Designing a nanobody against a heavy-metal-associated domain

The target is a heavy-metal-associated domain-containing protein from Calditrichota.

Target sequence: MADIQEVTLKVKGMMCGGCENTVQNAVMEVEGVQSVKASHADGTATVVYDAEQTDPMFITMAINGTHYEVVEE

Starting nanobody, numbered sequentially rather than by an antibody scheme: EVQLLESGGGEVQPGGSLRLSCAASGFTLSDYTMSWYRQAPGKQREWVSVIKDNGLKGYAESVKGRFTISRDNAKNTLYLQMSSLRAEDTAVYYCARNATSTNPYSIDSWGQGTLVTVKP

Folding the sequences together gives this model.
């Protein structure tokens, strides 16, 4: 049964809308991610995901595979 | 004292299989997120697979469908079953204990590594 969760991650290095698309595309390739919204203005990515398939660790790995980096609060 | 001891590396033909083992001591393996990394000659160490303390498993895209991470809690041992091996899988493979279950880059213990060579 699906276990839908939401997380907001801090992401440094996004300077424009093209940067947001890069992050959003990488996160959407993670199995179990349902949606993502990246904001360069806020420096965040908000991700809705199925916790039975993935979790924030895997989402962080996907973002860090780009030119951008998840930072811990 | 935390120790991680890899074994099972060796030479294999393309398309072959190997199982790597990582015997853990000084801690209960199932309480931690555990990872496999590898380092090919001249390249940076790269993540291969992870098994989280809650049992979720992850794989690098280059190994999905060919490698399986597992653990045997009774033996306190982590495994990496590798199949359909290719020349590009040649590397030193490292067992690693993640310091946290939330930060994929926070490794607090590394093994010494075991060499896997896939001969053409």
């Amino acid at each position: 049964m699906a276990d839908i969760q939401e997380v907001t991650l801090k992401v440094k290095g996004m300077m424009c809308g093209g940067c947001e698309n890069t992050v959003q595309n990488a996160v959407m390739e993670v199995e179990g991610v349902q949606s993502v919204k990246a904001s360069h203005a806020d420096g965040t990515a908000t991700v809705v995901y199925d916790a039975e398939q993935t979790d924030p660790m895997f989402i962080t790995m996907a973002i860090n595979g780009t030119h951008y980096e998840v930072v811990e609060e | 004292e935390v120790q991680l001891l890899e074994s099972g590396g060796g030479e294999v033909q393309p398309g072959g299989s190997l199982r790597l083992s990582c015997a853990a001591s000084g801690f209960t393996l199932s309480d931690y997120t555990m990872s496999w990394y590898r380092q090919a000659p001249g390249k940076q160490r790269e993540w291969v697979s992870v098994i989280k303390d809650n049992g979720l498993k992850g794989y690098a895209e280059s190994v999905k469908g060919r490698f399986t991470i597992s653990r045997d809690n009774a033996k306190n041992t982590l495994y990496l079953q590798m199949s359909s091996l290719r020349a590009e899988d040649t590397a030193v493979y490292y067992c690693a204990r993640n310091a946290t279950s939330t930060n994929p880059y926070s490794i607090d213990s590394w093994g010494q590594g075991t060499l896997v060579t896939v001969k053409p």

Every structure and binding outcome here is a computed prediction, and none comes from a measurement.

Round 1. Q: What do Leu56→His in the nanobody's CDR2 loop and Asn98→Met in its CDR3 loop do to the starting design? A: They make it a poorer predicted binder. Neither version settles into a reliable position on the target, so there are no contacts to explain the difference. The starting design remains the current lead.

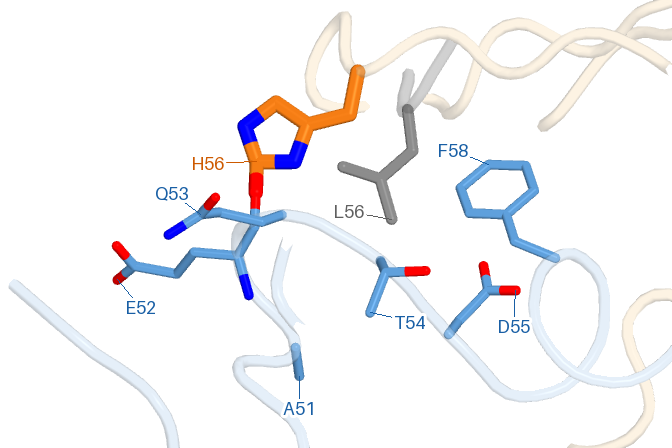
Leu56→His, with the old side chain in gray, the new one in orange, and target residues Ala51 to Asp55 and Phe58 in blue. In every panel, a dashed line is a polar contact in that particular model; the description keeps to bonds found in a majority of the models.

Round 2. Q: How does the nanobody fare with Leu56→Arg, Lys57→Thr and Gly58→Arg in CDR2, plus Tyr105→Asp in CDR3? A: Predicted affinity falls. All four mutations alter charge, but with the binding position uncertain both before and after, the loss cannot be traced to any contact. They are dropped.

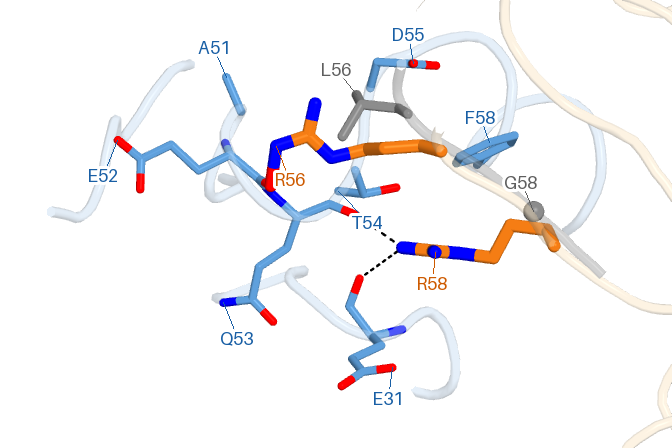
Leu56→Arg and Gly58→Arg, with target residues including Glu31, Glu52, Asp55 and Phe58.

Round 3. Q: What about Leu29→Phe in CDR1, Gly58→Lys in CDR2, and Ser101→Pro and Thr102→Ile in CDR3? A: The modelled interface improves, and the nanobody now has a defined position. Its Lys58 lies against target Phe58 and Met61, helix residues whose nonpolar side chains can suit lysine's long carbon stem. Binder Ile102 rests on target Leu9 and makes a backbone hydrogen bond to target Thr60. Binder Pro101 only grazes target Asp55 and Met57, and Phe29 has no consistent contact. The new nonpolar packing is a plausible cause, though no single mutation can be credited. All four carry forward into the current lead.

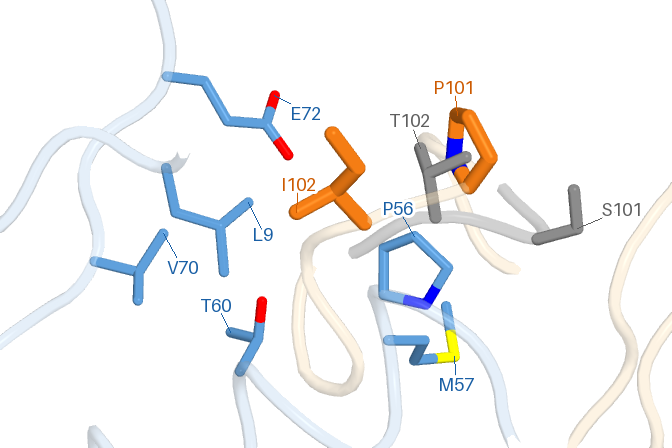
Thr102→Ile and Ser101→Pro, with target Leu9, Pro56, Met57, Thr60, Val70 and Glu72.

Round 4. Q: What follows from Lys58→Ile in CDR2 and Thr100→His in CDR3? A: The modelled interaction gets much weaker. In the current lead, Lys58 covers target Phe58 and Met61, while Thr100 touches and hydrogen-bonds to target Glu72. The variant cannot be placed reliably. Branched isoleucine may lack lysine's reach, or histidine may be too bulky beside the glutamate. Neither is kept.

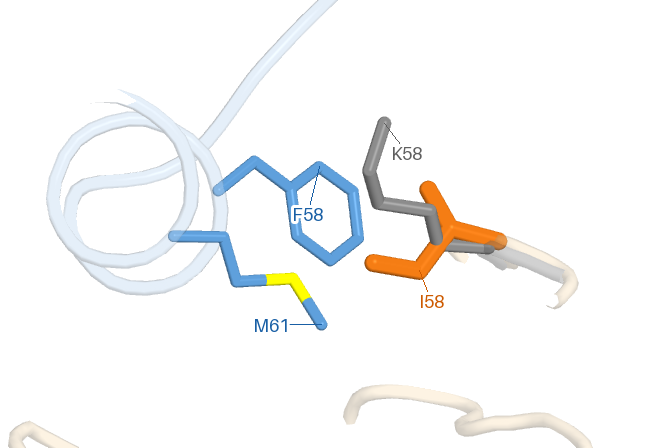
Lys58→Ile, laid onto the earlier design's pose beside target Phe58 and Met61.

Round 5. Q: How do Thr33→Lys in CDR1 and Pro104→Phe in CDR3 play out? A: The modelled interface deteriorates. Both original residues contact target Met57, and binder Pro104 also meets target Thr60 and Met61. The variant has no dependable binding position, perhaps because the larger side chains do not fit so close to the helix. The current lead stands.

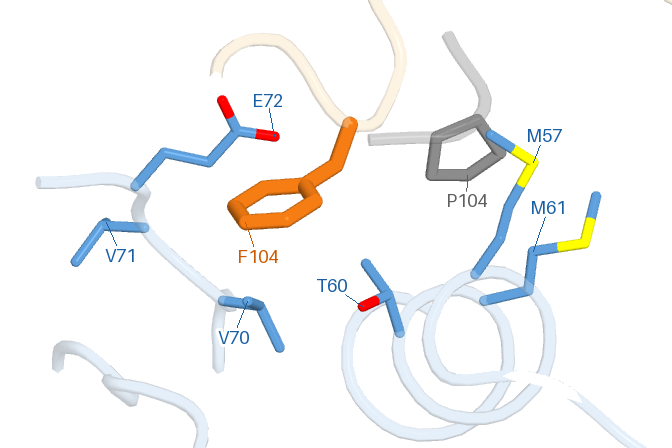
Pro104→Phe, overlaid on the earlier pose with target Met57, Thr60, Met61 and Val70 to Glu72.

Round 6. Q: What is the effect of Lys57→Val in CDR2 with Asn103→Thr in CDR3? A: Predicted affinity is about the same. Binder position 57 only brushes target Phe58 with either side chain. Binder Asn103 touches target Glu72 and makes a backbone hydrogen bond to it, and Thr103 also supplies a hydrogen bond there. Elsewhere, binder Val50 gains contact with target Phe58, while Lys52 loses target Met57 and Thr100 lets go of Glu72. The gains and losses appear to cancel, and the mutations are not adopted.

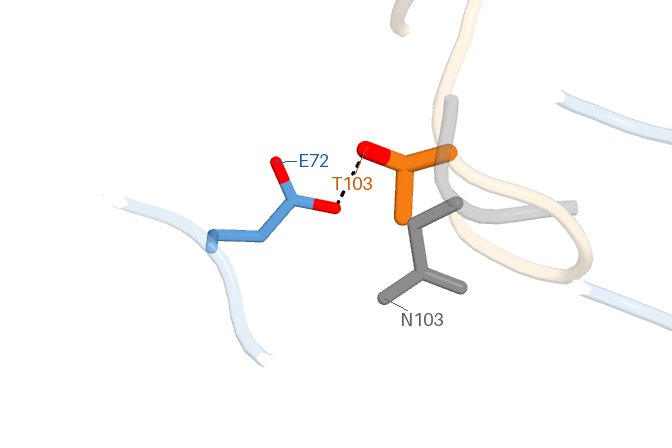
Asn103→Thr beside target Glu72.

Round 7. Q: What happens when Lys58→Gly and Pro101→Ser restore two of the nanobody's starting residues? A: The result is a poorer predicted binder, with no well-defined placement. Glycine has no side chain to lay against target Phe58 and Met61. Binder Pro101 makes only glancing contact with target Asp55 and Met57, though its ring may stiffen CDR3. At least one of these two residues seems to matter, and both stay in the current lead.

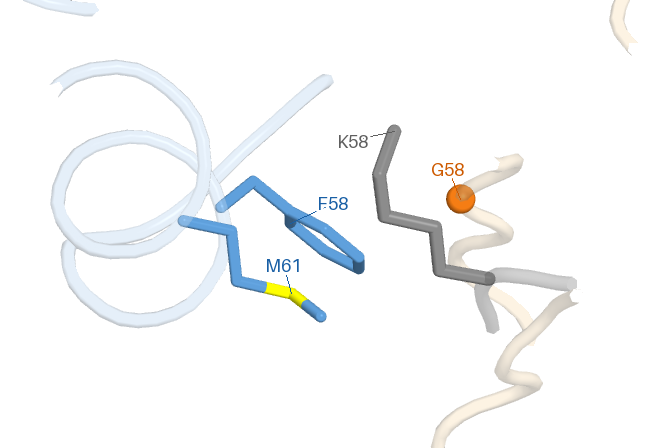
Lys58→Gly, with target Phe58 and Met61.

Round 8. Q: Where do Leu56→Trp in CDR2 and Pro101→Leu in CDR3 take the design? A: Predicted affinity falls sharply. Binder Leu56 sits against target Gln53, Thr54 and Phe58, where a loop meets the helix, whereas Pro101 hardly reaches the target. With both replaced, the binding position becomes uncertain. Tryptophan may be too large for that corner, and losing proline may loosen CDR3. The pair is discarded.

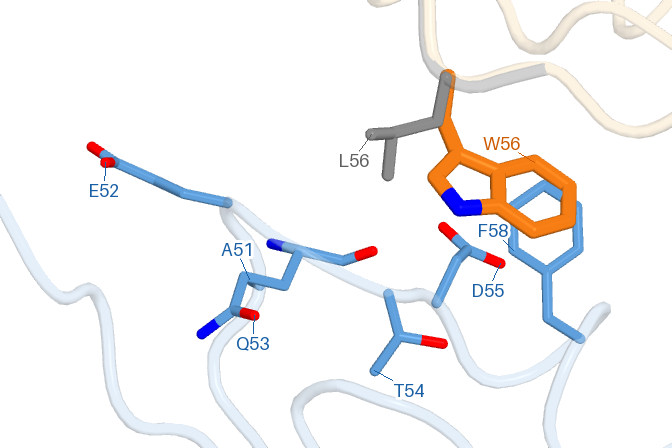
Leu56→Trp, placed on the earlier pose with target Ala51 to Asp55 and Phe58.

Round 9. Q: And Leu56→Arg in CDR2 together with Ile102→Thr in CDR3? A: The modelled interface deteriorates badly, and the nanobody no longer docks convincingly. In the current lead, Leu56 contacts target Gln53, Thr54 and Phe58, while Ile102 contacts target Leu9 and makes a backbone hydrogen bond to Thr60. Polar replacements plausibly cost nonpolar packing in both binder loops at once. The current lead is unchanged.

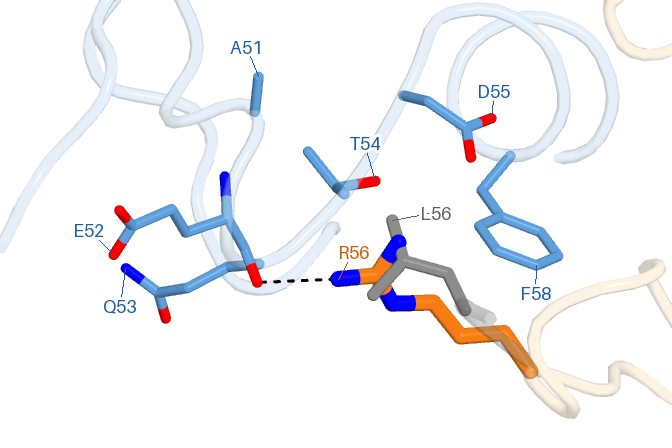
Leu56→Arg, with target Ala51 to Asp55 and Phe58.

Round 10. Q: What comes of two CDR2 mutations, Val50→Leu and Lys52→Met? A: This is a far poorer predicted binder. Binder Lys52 lies along target Asp55, Met57 and Phe58 and forms a salt bridge with Asp55, while Val50 just skims the latter two. Methionine has a similar shape to lysine but no charge, so the missing salt bridge is a likely reason the variant finds no reliable position. Crowding by the larger Leu50 could also contribute. Both are left behind.

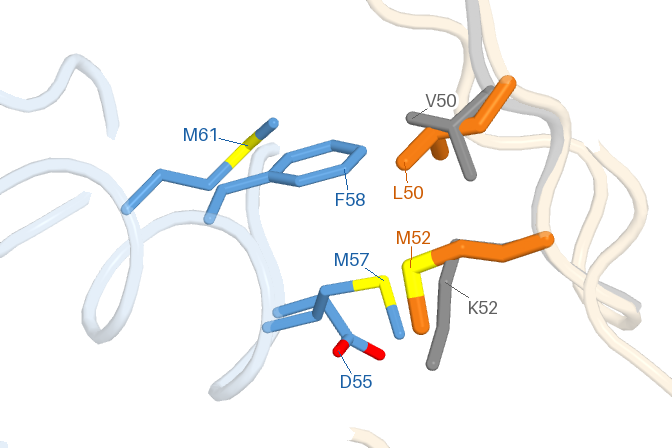
Lys52→Met and Val50→Leu, laid onto the earlier pose with target Asp55, Met57, Phe58 and Met61.

Round 11. Q: How does the design respond to Thr100→Ser and Pro104→Val in CDR3? A: The modelled interaction gets stronger. Binder Ser100 keeps the hydrogen bond to target Glu72 without threonine's packing. Val104 holds on to target Met57 and Met61 but not Thr60, and binder Ile102 shifts from target Leu9 to Glu72. These contacts do not obviously explain the gain, though the loop may sit more comfortably with this pair. Both mutations join the current lead.

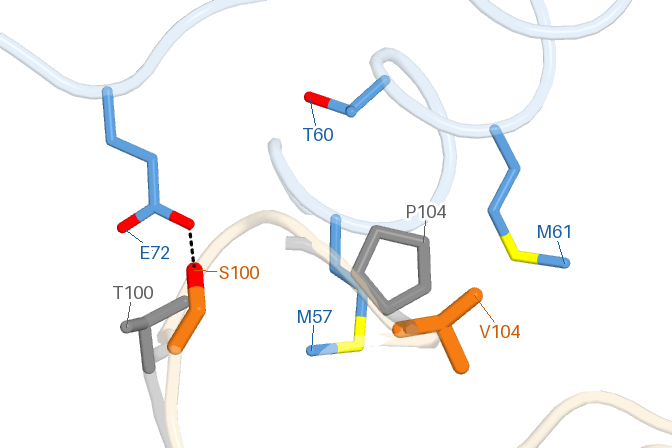
Pro104→Val and Thr100→Ser, with target Met57, Thr60, Met61 and Glu72.

Round 12. Q: What do Leu56→Val in CDR2 and Pro101→Arg in CDR3 bring? A: Predicted affinity falls. The shorter Val56 still meets target Thr54 and Phe58 but no longer reaches Gln53. Binder Arg101, like the proline, stays at the fringe of target Asp55 and Met57. Binder Lys52 also loses its packing against target Met57 and Phe58, although Val50 picks up Phe58. A looser CDR2 fit may be responsible, and the mutations are set aside.

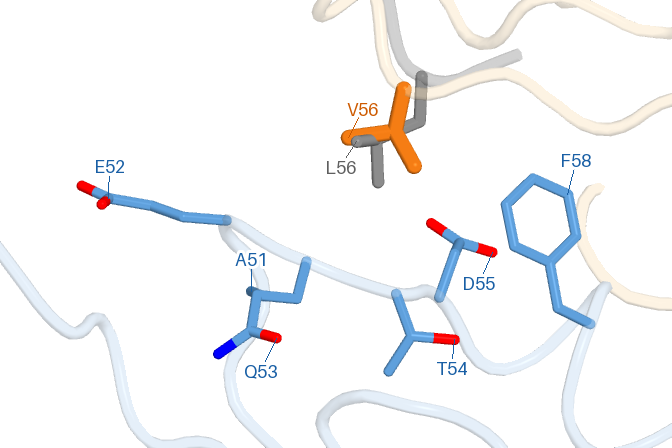
Leu56→Val, with target Ala51 to Asp55 and Phe58.

Round 13. Q: What happens with Asp53→Glu in CDR2 and Ala99→Ser in CDR3? A: Predicted affinity rises. Neither binder position makes a lasting contact with the target, before or after, and the new contact is between binder Ile102 and target Pro56. An indirect effect on loop shape is possible, but the contacts do not show which mutation is responsible. This variant becomes the current lead.

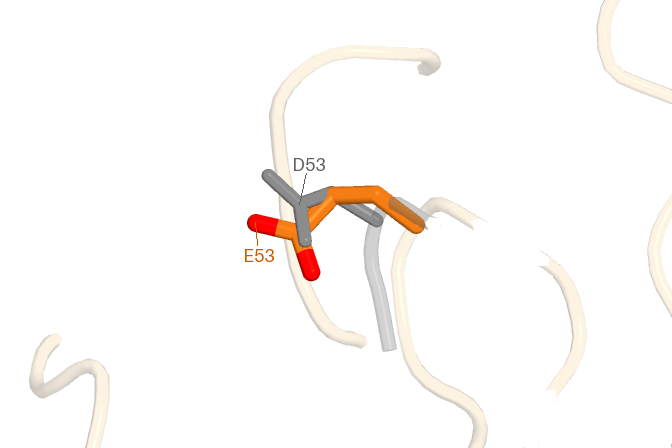
Asp53→Glu, with no target residue close enough to be drawn.

Round 14. Q: How do Ser100→Asp and Ile102→Leu, both in CDR3, compare with the current lead? A: The modelled interaction gets weaker. Where binder Ser100 hydrogen-bonds to target Glu72, Asp100 puts one negative charge next to another. Binder Leu102 keeps isoleucine's contact with target Pro56 but trades Glu72 for Leu9. Charge repulsion is a natural explanation, although the leucine's share cannot be separated out. Neither carries forward.

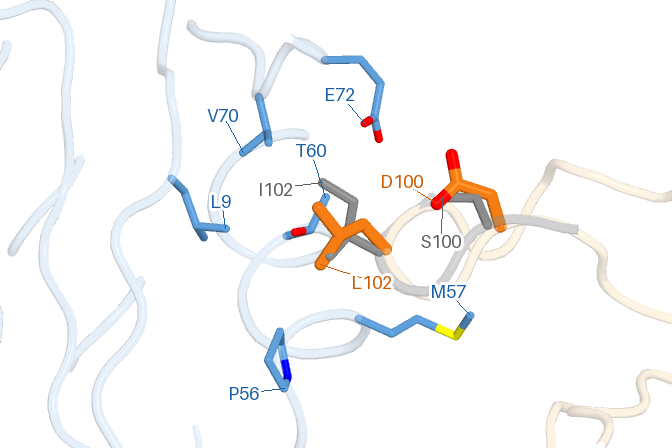
Ile102→Leu and Ser100→Asp, with target residues including Leu9, Pro56 and Glu72.

Round 15. Q: What about another CDR3 pair, Ile102→Thr and Asn103→Asp? A: They give a poorer predicted binder. Binder Thr102 retains contact with target Pro56 but loses Glu72. Binder Asn103 only lightly touches target Met57 and Glu72 in the current lead, and Asp103 brings a negative charge close to that glutamate. Since neutral threonine is tolerated at 103 in round 6, the charge is a reasonable suspect, alongside reduced packing at 102. The current lead holds.

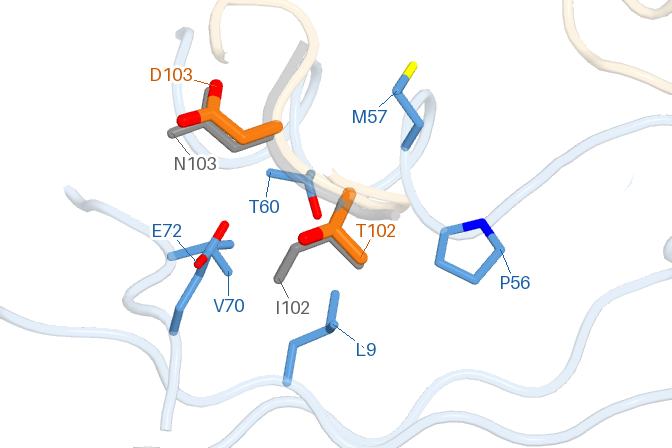
Ile102→Thr and Asn103→Asp, with target residues including Pro56, Met57 and Glu72.

Round 16. Q: What results from Leu56→Asp in CDR2 and Ile102→Leu in CDR3? A: Predicted affinity falls steeply, and no trustworthy binding position remains. Binder Leu56 normally nestles against target Gln53, Thr54 and Phe58, and Ile102 against target Pro56 and Glu72. Aspartate is probably a poor match for an aromatic ring beside an acidic loop, though the mutation at 102 may add to the loss. Both are dropped.

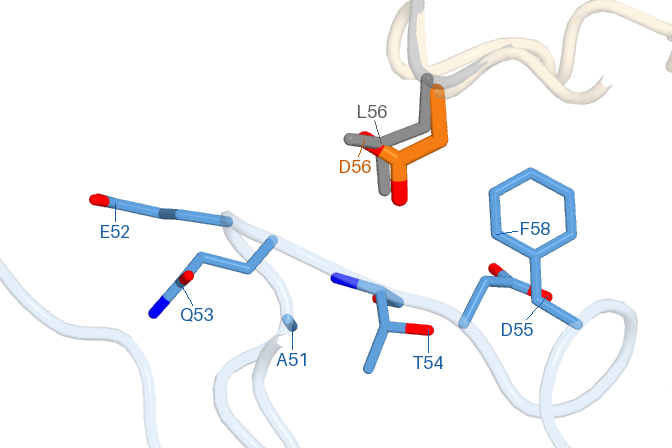
Leu56→Asp, overlaid on the earlier pose with target Ala51 to Asp55 and Phe58.

Round 17. Q: How does the nanobody do with Lys58→Tyr in CDR2 and Asn98→Tyr in CDR3? A: The modelled interface deteriorates greatly. Binder Tyr58 keeps lysine's contacts with target Phe58 and Met61 and adds Val30 and Ala62. Binder Tyr98 presses on target Met57, which asparagine only grazes, and binder Val50 and Val104 gain helix contacts too. However, binder Leu56 loses target Thr54, Ile102 loses target Pro56, and the hydrogen bond from Ser100 to target Glu72 disappears. The rings may shift the nanobody away from interactions worth more than those they add. They are not kept.

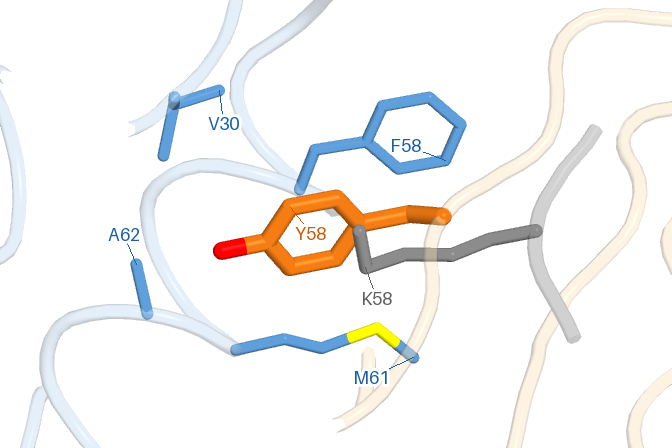
Lys58→Tyr, with target Val30, Phe58, Met61 and Ala62.

Round 18. Q: What is the effect of Lys52→Ala and Lys57→Met in CDR2? A: The modelled interaction gets far weaker, leaving the nanobody's placement unresolved. Alanine can reproduce neither Lys52's salt bridge to target Asp55 nor its long reach along Asp55 and Phe58. Binder Lys57 scarcely contacts target Phe58 and tolerates valine in round 6, so position 52 is the likelier cause. The current lead keeps both lysines.

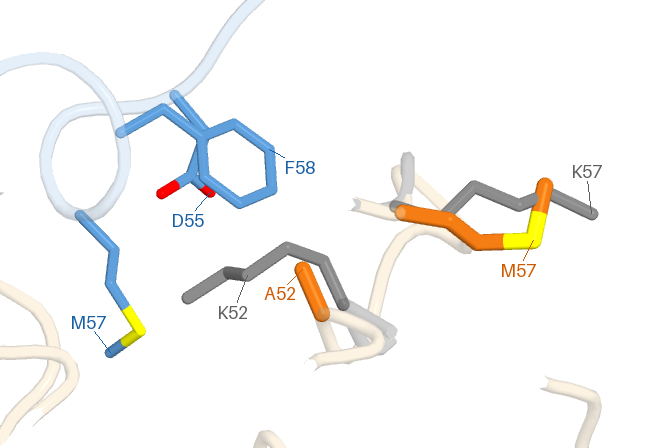
Lys52→Ala and Lys57→Met, with target Asp55, Met57 and Phe58.

Round 19. Q: What do Val50→Met in CDR2 and Ile102→Leu in CDR3 do? A: The variant is a much poorer predicted binder and has no settled position. In the current lead, Val50 sits just at the edge of target Met57 and Phe58, and Ile102 rests on target Pro56 and Glu72. A design with Leu102 still docks in round 14, which suggests that the longer methionine crowds the helix. Neither mutation is adopted.

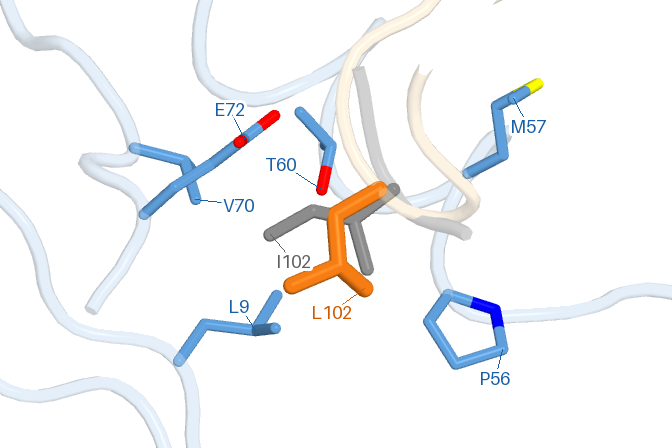
Ile102→Leu, with target Leu9, Pro56, Met57, Thr60, Val70 and Glu72.

The best design overall comes from round 13 and carries Leu29→Phe, Asp53→Glu, Gly58→Lys, Ala99→Ser, Thr100→Ser, Ser101→Pro, Thr102→Ile and Pro104→Val. It is a far better predicted binder than the start, and its interface is modelled with moderate confidence.

Final sequence: EVQLLESGGGEVQPGGSLRLSCAASGFTFSDYTMSWYRQAPGKQREWVSVIKENGLKKYAESVKGRFTISRDNAKNTLYLQMSSLRAEDTAVYYCARNSSPINVYSIDSWGQGTLVTVKP

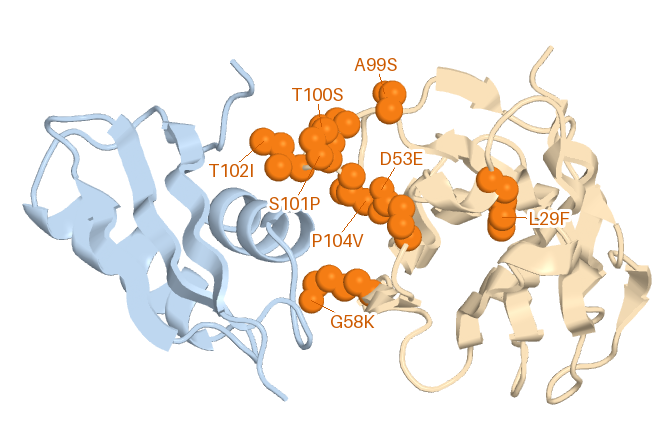
The whole final complex, with the target in pale blue, the binder in pale orange and side chains that differ from the start as orange spheres.

So what does this target want from a binder? The predictions favor covering its nonpolar helix face, formed by Pro56, Met57, Phe58 and Met61. From CDR2, that means a medium-sized nonpolar Leu56 against target Gln53, Thr54 and Phe58, and a long, flexible Lys58 across target Phe58 and Met61. From CDR3, it means branched aliphatic side chains, with Ile102 on target Pro56 and Glu72, and Val104 on both methionines. Binder Thr33 and framework Trp47 complete the cover, on target Met57 and Met61 respectively.

The predictions also favor a partner for each flanking acid: positively charged Lys52 for target Asp55, and a small hydrogen-bond donor such as Ser100 for target Glu72.

Because mutations always come in groups here, what to avoid is an inference. The models disfavor aspartate at binder positions 100 and 103, uncharged replacements for Lys52, larger side chains at 33 and 50, aromatic rings at 58 and 104, and every tested replacement of Leu56 or Ile102. They favor a close fit to the helix with both polar anchors intact over extra bulk that simply touches more of the target.